# Reading the interface of a minibinder for thioredoxin-like protein 4B

The target is human thioredoxin-like protein 4B.

Target sequence: MSFLLPKLTSKKEVDQAIKSTAEKVLVLRFGRDEDPVCLQLDDILSKTSSDLSKMAAIYLVDVDQTAVYTQYFDISYIPSTVFFFNGQHMKVDYGSPDHTKFVGSFKTKQDFIDLIEVIYRGAMRGKLIVQSPIDPKNIPKYDLLYQDI

Starting binder sequence: SRRRRERRLARRLTDILYEVQEILIDFALYVQFNTGRDVTPEYRAARAEIDALIAEAERLAAQLEDPRAKRNARQILRRARRHRRPLDENYAS

This is the structural model for those sequences.
């Protein structure tokens, strides 16, 4: 029952999480706790947090109180999840043009676990971008600025 | 085929827009976490990379013949150039 993840509600708190999280994948879920898709994602995050605690630190970020970061990452859809390692923004190629954030929820807990493992291993080897291990058919689609011709 | 080629050009244009965004994110975070540091070398590197990407996008856009592809390319270039503006206003000297 008690799967409460720590919540960040200001730029200063996000700044501090980025600065203080060493040798783990920092997972920042931008969204709102009451949003239906955020609830779905947060359930996955809560249930996997303990098993991932050696590789990841997971925070829920209030999108309405962190405008600087929502502008940085051009967050138009919630939830949007962004990854850091040792203060560096980690990019992931999901098979779509936007490598800067994951939009939506994961289909399964295992998809999230597999993603964290790939990000963690890549970051430990000094990579700043990794290939997503998730089946592209399971990556949520959203309205990209431009469509294929 | 020509249709396949135009799809590849359009895909690369979209990729360029997001690469410009990635450069801006990286630079903005660098500045934010390195207050008081002279960021001129990082600005120059970011600006040079963005200029090269926009120049490539301009060349690719010029090769498009399909009207919808041309419209999309103009929107991509407009947005990429708009992203560059705050970088120049705050760090050009």
């Amino acid at each position: 029952m008690s799967f409460l993840l720590p919540k960040l509600t200001s730029k200063k708190e996000v700044d501090q999480a980025i600065k203080s999280t060493a040798e783990k994948v920092l997972v920042l879920r931008f969204g709102r706790d009451e949003d239906p898709v955020c609830l779905q994602l947060d359930d996955i995050l809560s249930k996997t947090s303990s098993d991932l605690s050696k590789m990841a630190a997971i925070y829920l970020v209030d999108v309405d109180q962190t405008a600087v970061y929502t502008q940085y990452f051009d967050i138009s859809y919630i939830p949007s999840t962004v990854f850091f390692f040792n203060g560096q923004h980690m990019k992931v190629d999901y098979g779509s043009p936007d490598h800067t954030k994951f939009v939506g929820s994961f289909k399964t807990k295992q998809d999230f676990i597999d993603l964290i493992e790939v990000i963690y291993r890549g970051a430990m080897r000094g990579k700043l971008i990794v290939q997503s291990p998730i089946d592209p058919k399971n990556i949520p689609k959203y309205d990209l600025l431009y469509q294929d011709i | 085929s020509r249709r396949r080629r135009e799809r590849r050009l359009a895909r690369r244009l979209t990729d360029i827009l997001y690469e410009v965004q990635e450069i801006l994110i990286d630079f903005a975070l660098y500045v934010q976490f390195n207050t008081g540091r002279d960021v001129t070398p990082e600005y120059r590197a970011a600006r040079a990379e963005i200029d090269a990407l926009i120049a490539e996008a301009e060349r690719l856009a010029a090769q498009l013949e399909d009207p919808r592809a041309k419209r999309n390319a103009r929107q991509i270039l407009r947005r990429a150039r708009r992203h560059r503006r705050p970088l120049d206003e705050n760090y050009a000297s």

Nothing here is measured in a lab: every structure and outcome is a computer prediction.

## 1. F33I

On the binder's first helix, F33 rests against target D15, I18 and K19. Put simply, F33I is predicted to make this binder stick less tightly. The pose shifts, and isoleucine only grazes target G87, probably lacking the ring's reach. The starting binder remains the parent sequence.

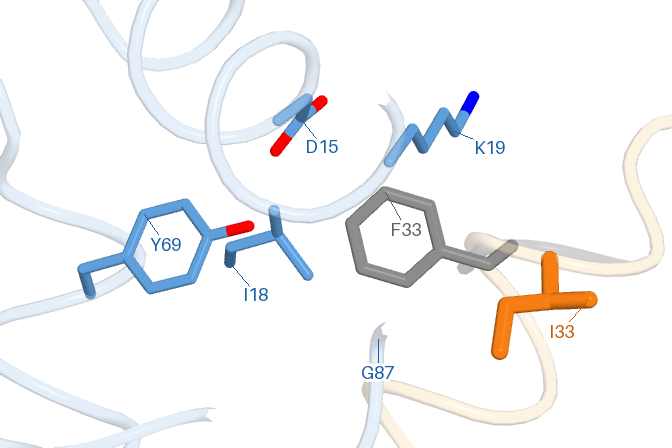
F33I, with the old side chain in gray, the new one in orange, and target D15, I18, K19, Y69 and G87 in blue. Dashes in these pictures mark polar contacts in a single prediction; the text counts only contacts that most of the models share.

## 2. Q75W

Binder Q75, on the third helix, lies against target Y146. Introduce Q75W and what you get is a decline in predicted binding. Tryptophan adds a hydrogen bond to that tyrosine, but binder I76 loses contact with it, so the bulky ring may disturb neighbouring packing.

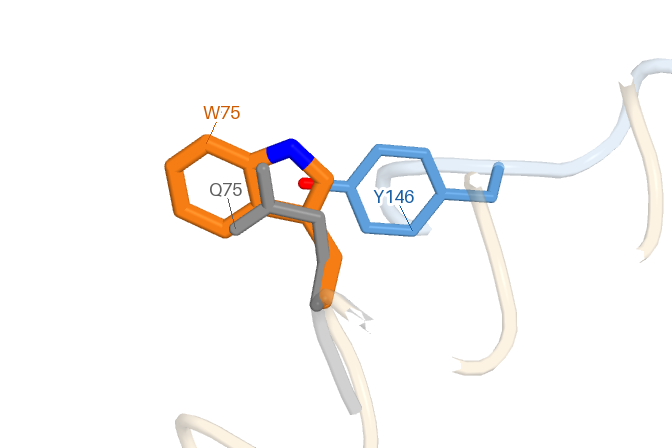
Q75W beside target Y146, with the old binder laid onto the new pose.

## 3. D26W + R68M

In the binder, first-helix D26 forms a salt bridge with target K91, while third-helix R68 has no lasting contact. For this pair, predicted binding is far lower. No reliable pose emerges. Losing the bridge may contribute, but the two changes cannot be separated.

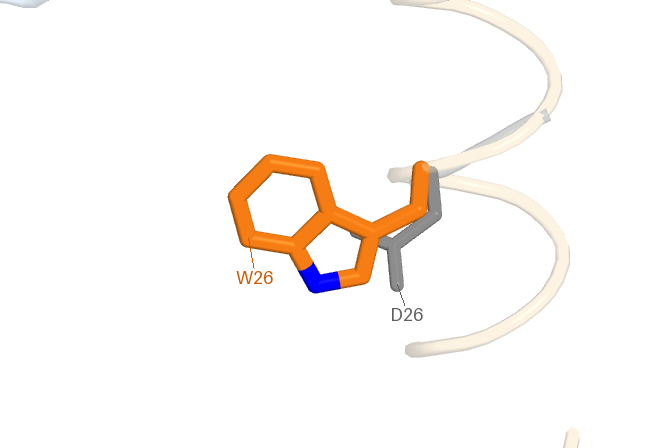
D26W, with the old binder laid onto the new pose and no target residue near enough to draw.

## 4. R11K + Y18I + E22D

Along the binder's first helix, R11 has no steady partner, Y18 touches target P97 and D98, and E22 touches target K91 and T100. Together, these changes are expected to make the binder stick far less tightly. Its placement becomes uncertain, so contacts cannot explain the drop, though losing the aromatic ring is one possibility.

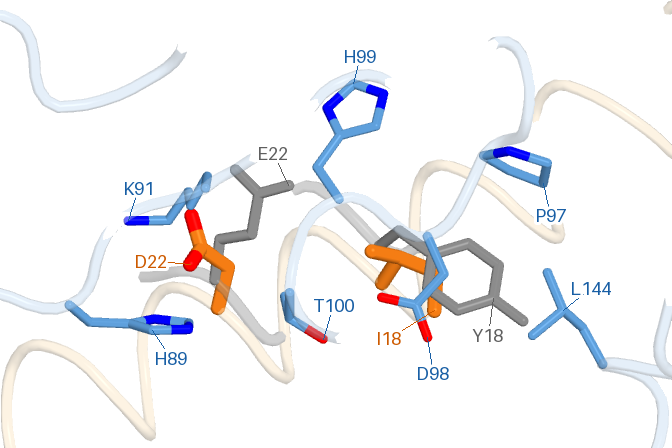
Y18I + E22D near target H89, K91, P97, D98 and T100.

## 5. Q32L + R79K

Binder Q32, on the first helix, hydrogen-bonds to target D15, Y69 and Y72. Third-helix R79 pairs with target D74 and touches target L145. Introduce both changes and you get a large improvement in predicted binding, making this the parent sequence.

Leucine settles against target D15, I18 and K19, while lysine keeps arginine's contacts. The pose shifts: binder L24 meets target Y72, binder L29 meets target I18, and binder D26 loses its salt bridge. Better hydrophobic packing is a plausible reason, although neither change is tested alone.

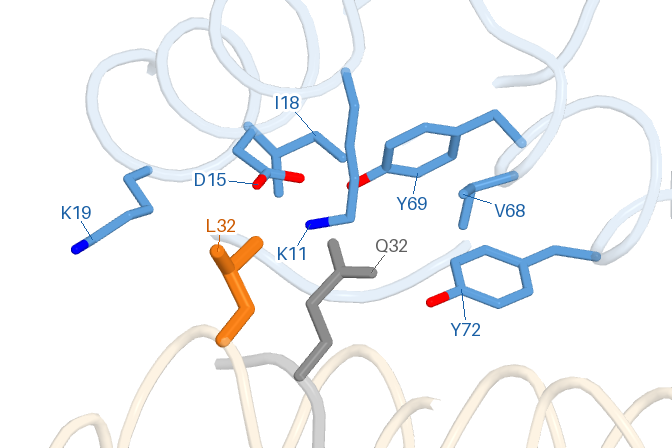
Q32L among target D15, I18, K19, Y69 and Y72.

## 6. E6V + T14I + Y18R

On the binder's first helix, E6 has no regular contact, T14 meets target P97 and Y146, and Y18 covers target P97 and D98. For this design, modelled binding is slightly lower.

Valine stays uninvolved, and isoleucine adds target L145 and I149. Arginine forms salt bridges with target D74, D98 and D143 but approaches the target's positive K101. Repulsion or the missing ring may offset the new bridges.

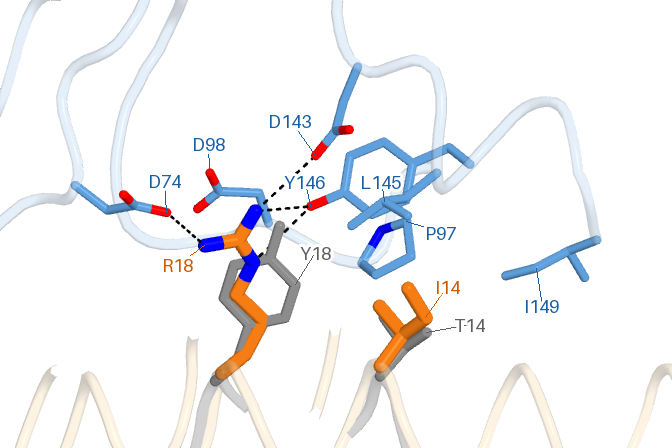
T14I + Y18R with target D74, P97, D98, D143 and Y146.

## 7. I76H

Binder I76, on the third helix, touches target L145. Put simply, I76H leaves the binder predicted to stick about as before. Histidine lies against target Y146 instead, apparently trading one contact for a comparable one. The parent sequence stays.

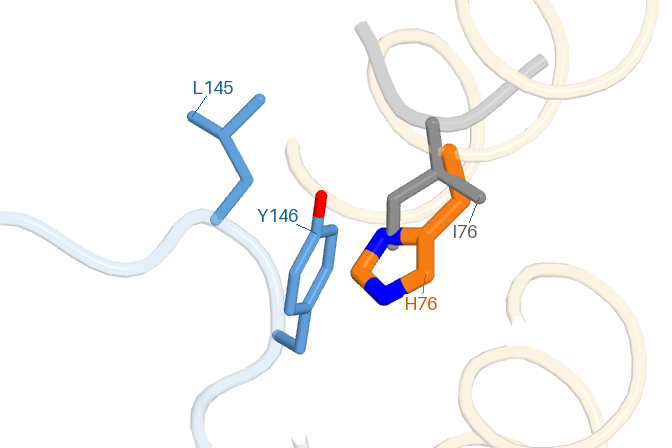
I76H beside target L145 and Y146.

## 8. T14R + Q21R + K79R

Binder T14 touches target P97 and Y146, first-helix Q21 hydrogen-bonds to the backbone of target Y72 and F73, and binder K79 meets target D74 and L145. Introduce three arginines and you get no real shift in predicted binding, so none is kept.

All three form salt bridges, collectively reaching target D74, D98, D143 and D148. However, binder R21 and R79 sit near target K101. Repulsion and the cost of stripping water from charges may cancel the gains.

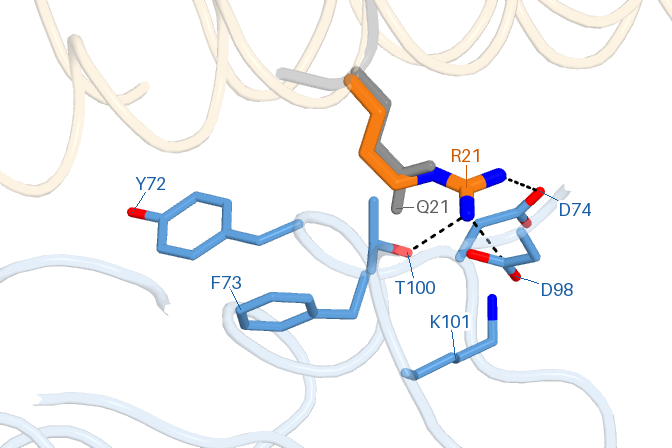
Q21R among target F73, D74, D98, T100 and K101.

## 9. D26Q + P86L + N90A

Binder D26 now lacks a steady partner, while third-helix P86 rests on target Y72 and binder N90 hydrogen-bonds to that tyrosine. For these changes, predicted binding is higher, and the design becomes the parent sequence.

Leucine packs against target Q71, while glutamine and alanine only brush target Q88 and Y72, respectively. Replacing proline may steady the helix, but the credit belongs to the set.

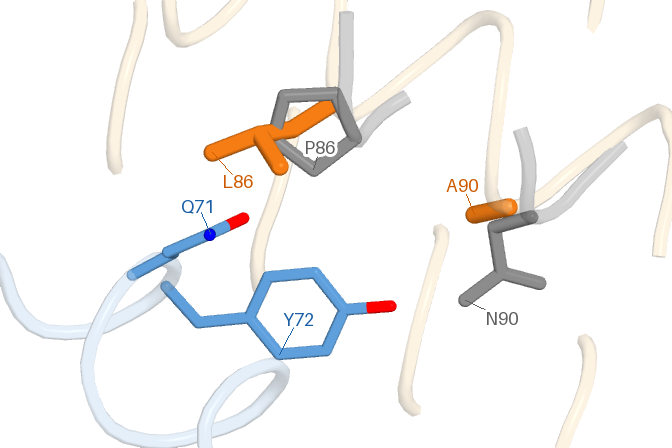
P86L + N90A beside target Q71 and Y72.

## 10. Q26E + Q75F

Binder Q26 skims target Q88, and binder Q75 now leans on target L145. With both changes, the binder is expected to stick much as before, and neither is retained. Glutamate finds no stable partner. Phenylalanine touches target L145 and Q147, but binder T14 and K79 each lose a contact, perhaps balancing the gain.

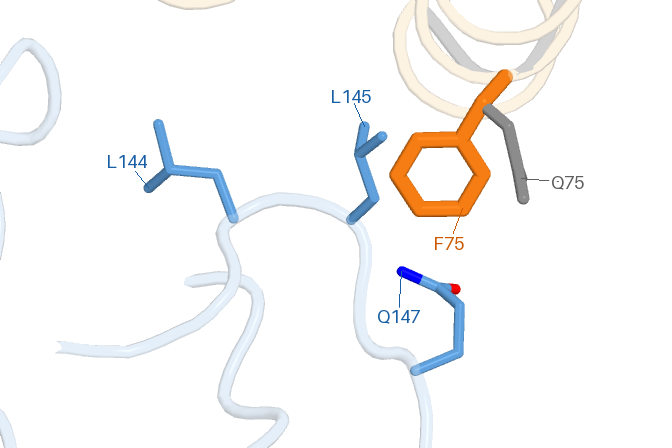
Q75F with target L144, L145 and Q147.

## 11. L32V + N72M

Binder L32 sits against target D15, I18 and K19, and third-helix N72 just reaches target L145. Introduce this pair and predicted binding hardly moves, leaving the parent sequence in place. Valine loses target I18, while methionine meets target Y146, Q147 and I149. Both changes may be tolerated, or their effects may cancel.

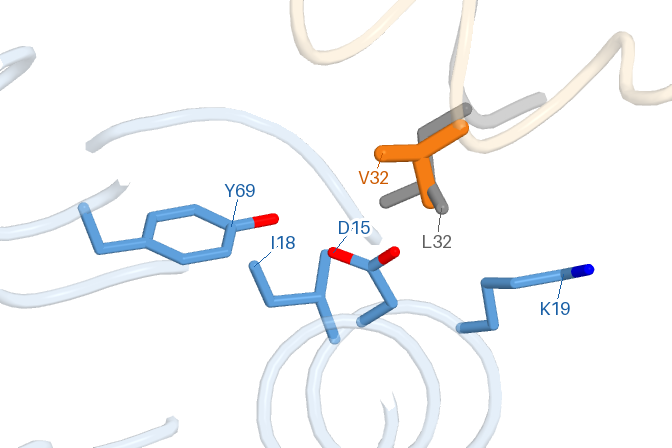
L32V near target D15, I18, K19 and Y69.

## 12. E22D + Q75R + K79R

Binder E22 and K79 form salt bridges with target K91 and D74, respectively, and binder Q75 touches target L145. For this design, computed binding is steady, and the parent sequence stays. Both bridges survive, while binder R75 only grazes target L145. In this pose, the bridges seem to tolerate different side chains of the same charge.

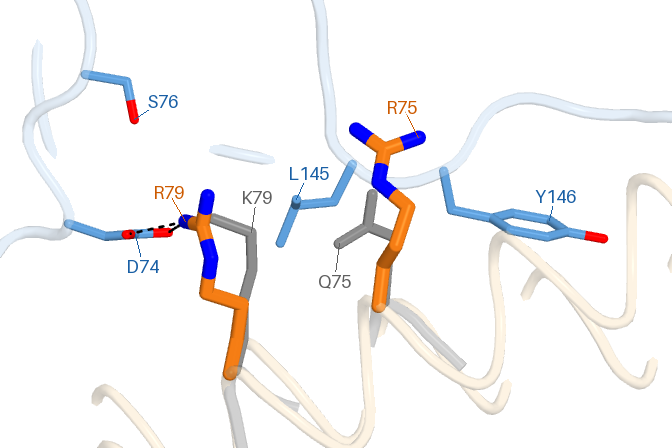
Q75R + K79R with target D74, S76, L145 and Y146.

## 13. Y18V + N72M + R82H

Binder Y18 covers target P97 and D98, binder N72 brushes target L145, and third-helix R82 pairs with target D74. Put simply, these changes are predicted to loosen the binder's hold.

Valine scarcely reaches target P97 and T100, methionine rests on target L145, and histidine gives up the salt bridge. Since N72M also appears in a neutral design, the lost ring or bridge is the likelier cause.

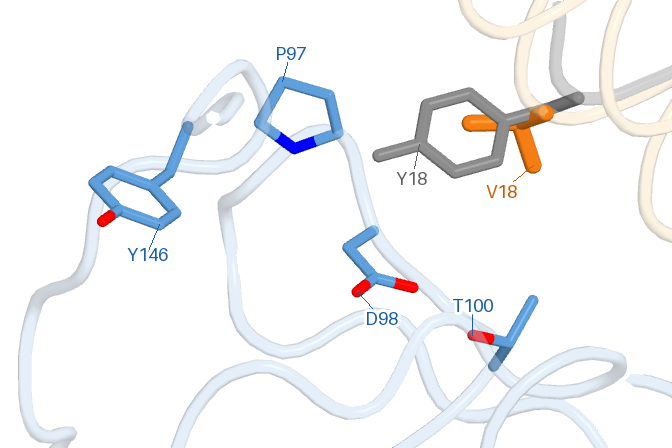
Y18V near target P97, D98, T100 and Y146.

## 14. T14R + E22Q

Binder T14 contacts target P97 and Y146, and binder E22 pairs with target K91. Introduce these changes and you get essentially the same predicted binding, so neither carries forward. Arginine keeps threonine's partners and adds a bond to the target backbone. Glutamine hydrogen-bonds to target K91, suggesting that a neutral polar partner can serve there.

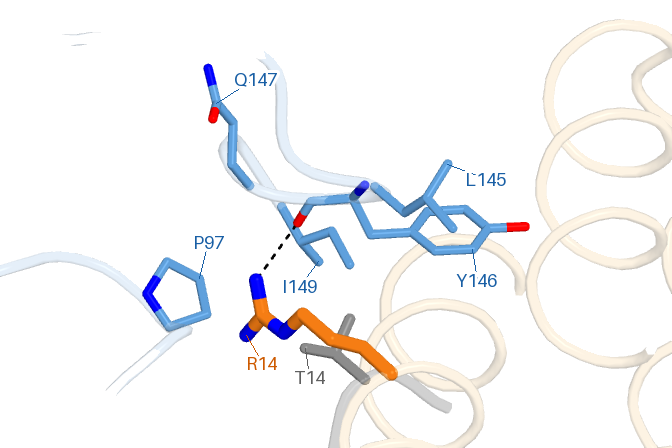
T14R among target P97, L145, Y146, Q147 and I149.

## 15. Q21Y + K79T + R82K

Binder Q21 bonds to the backbone of target Y72, while binder K79 and R82 both pair with target D74. For this combination, modelled binding is lower.

Tyrosine hydrogen-bonds to target D74 and binder K82 keeps its bridge, but threonine bonds to target Y146 instead. Losing the bridge from position 79 or the backbone bond from position 21 could explain the decline.

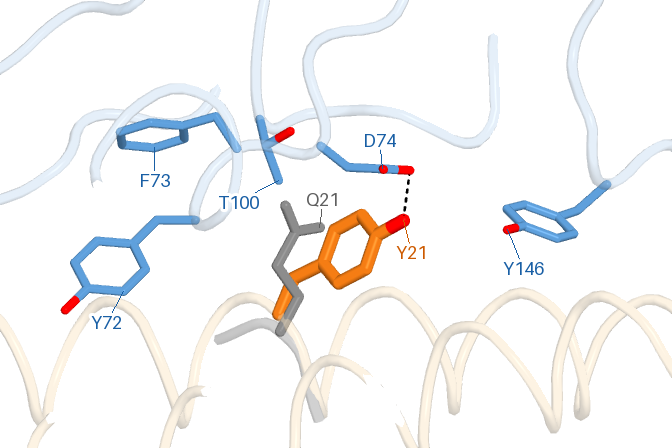
Q21Y with target Y72, F73, D74, T100 and Y146.

## 16. H83F

On the binder's third helix, H83 lightly touches target Q71, Y72 and D74. H83F is predicted to make the binder stick slightly more tightly, and it is kept. Phenylalanine lies against target D74. The larger ring may fit more snugly, though this contact offers only a weak explanation.

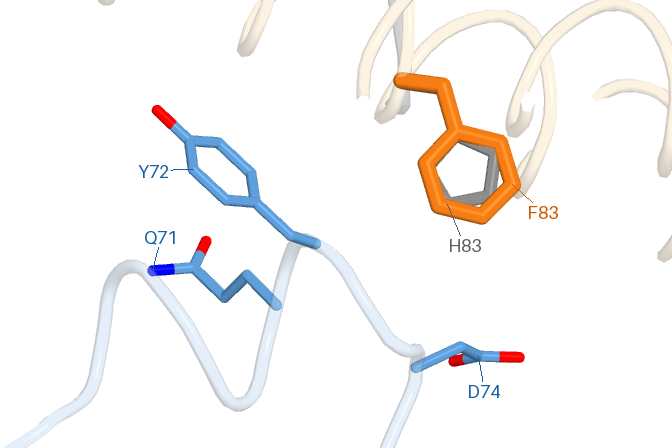
H83F beside target Q71, Y72 and D74.

## What this target wants from a binder

The best design overall is design 16, carrying D26Q + Q32L + R79K + H83F + P86L + N90A. Its modelled interface is confident, and its predicted binding is far better than the starting binder's.

Final sequence: SRRRRERRLARRLTDILYEVQEILIQFALYVLFNTGRDVTPEYRAARAEIDALIAEAERLAAQLEDPRAKRNARQILRKARRFRRLLDEAYAS

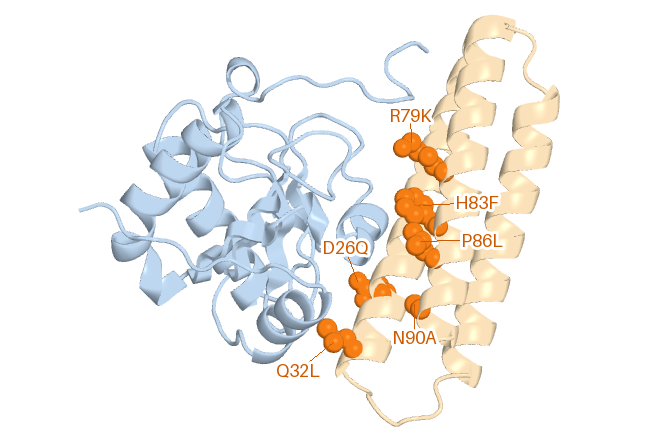
The final complex, with the target in pale blue, the binder in pale orange, and side chains that differ from the start as orange spheres.

The predictions favor a hydrophobic face on the binder's first helix. Its L24, I25, A28 and L29 cover target Y72, F73, F84 and H89, although they are never varied. Beside target I18 and K19, an aliphatic residue suits binder position 32 and phenylalanine suits 33. Tyrosine at 18 appears worth keeping against target P97 and D98: every design replacing it fares worse, though always with other changes. Position 22 accepts an acidic or neutral polar partner for target K91.

On the third helix, the predictions favor lysine or arginine at 79 facing target D74, phenylalanine at 83 by a small margin, and leucine at 86 as part of a group of changes. They argue against isoleucine at 33 and tryptophan at 75, and show no benefit from crowding extra arginines near target K101, even when these add salt bridges.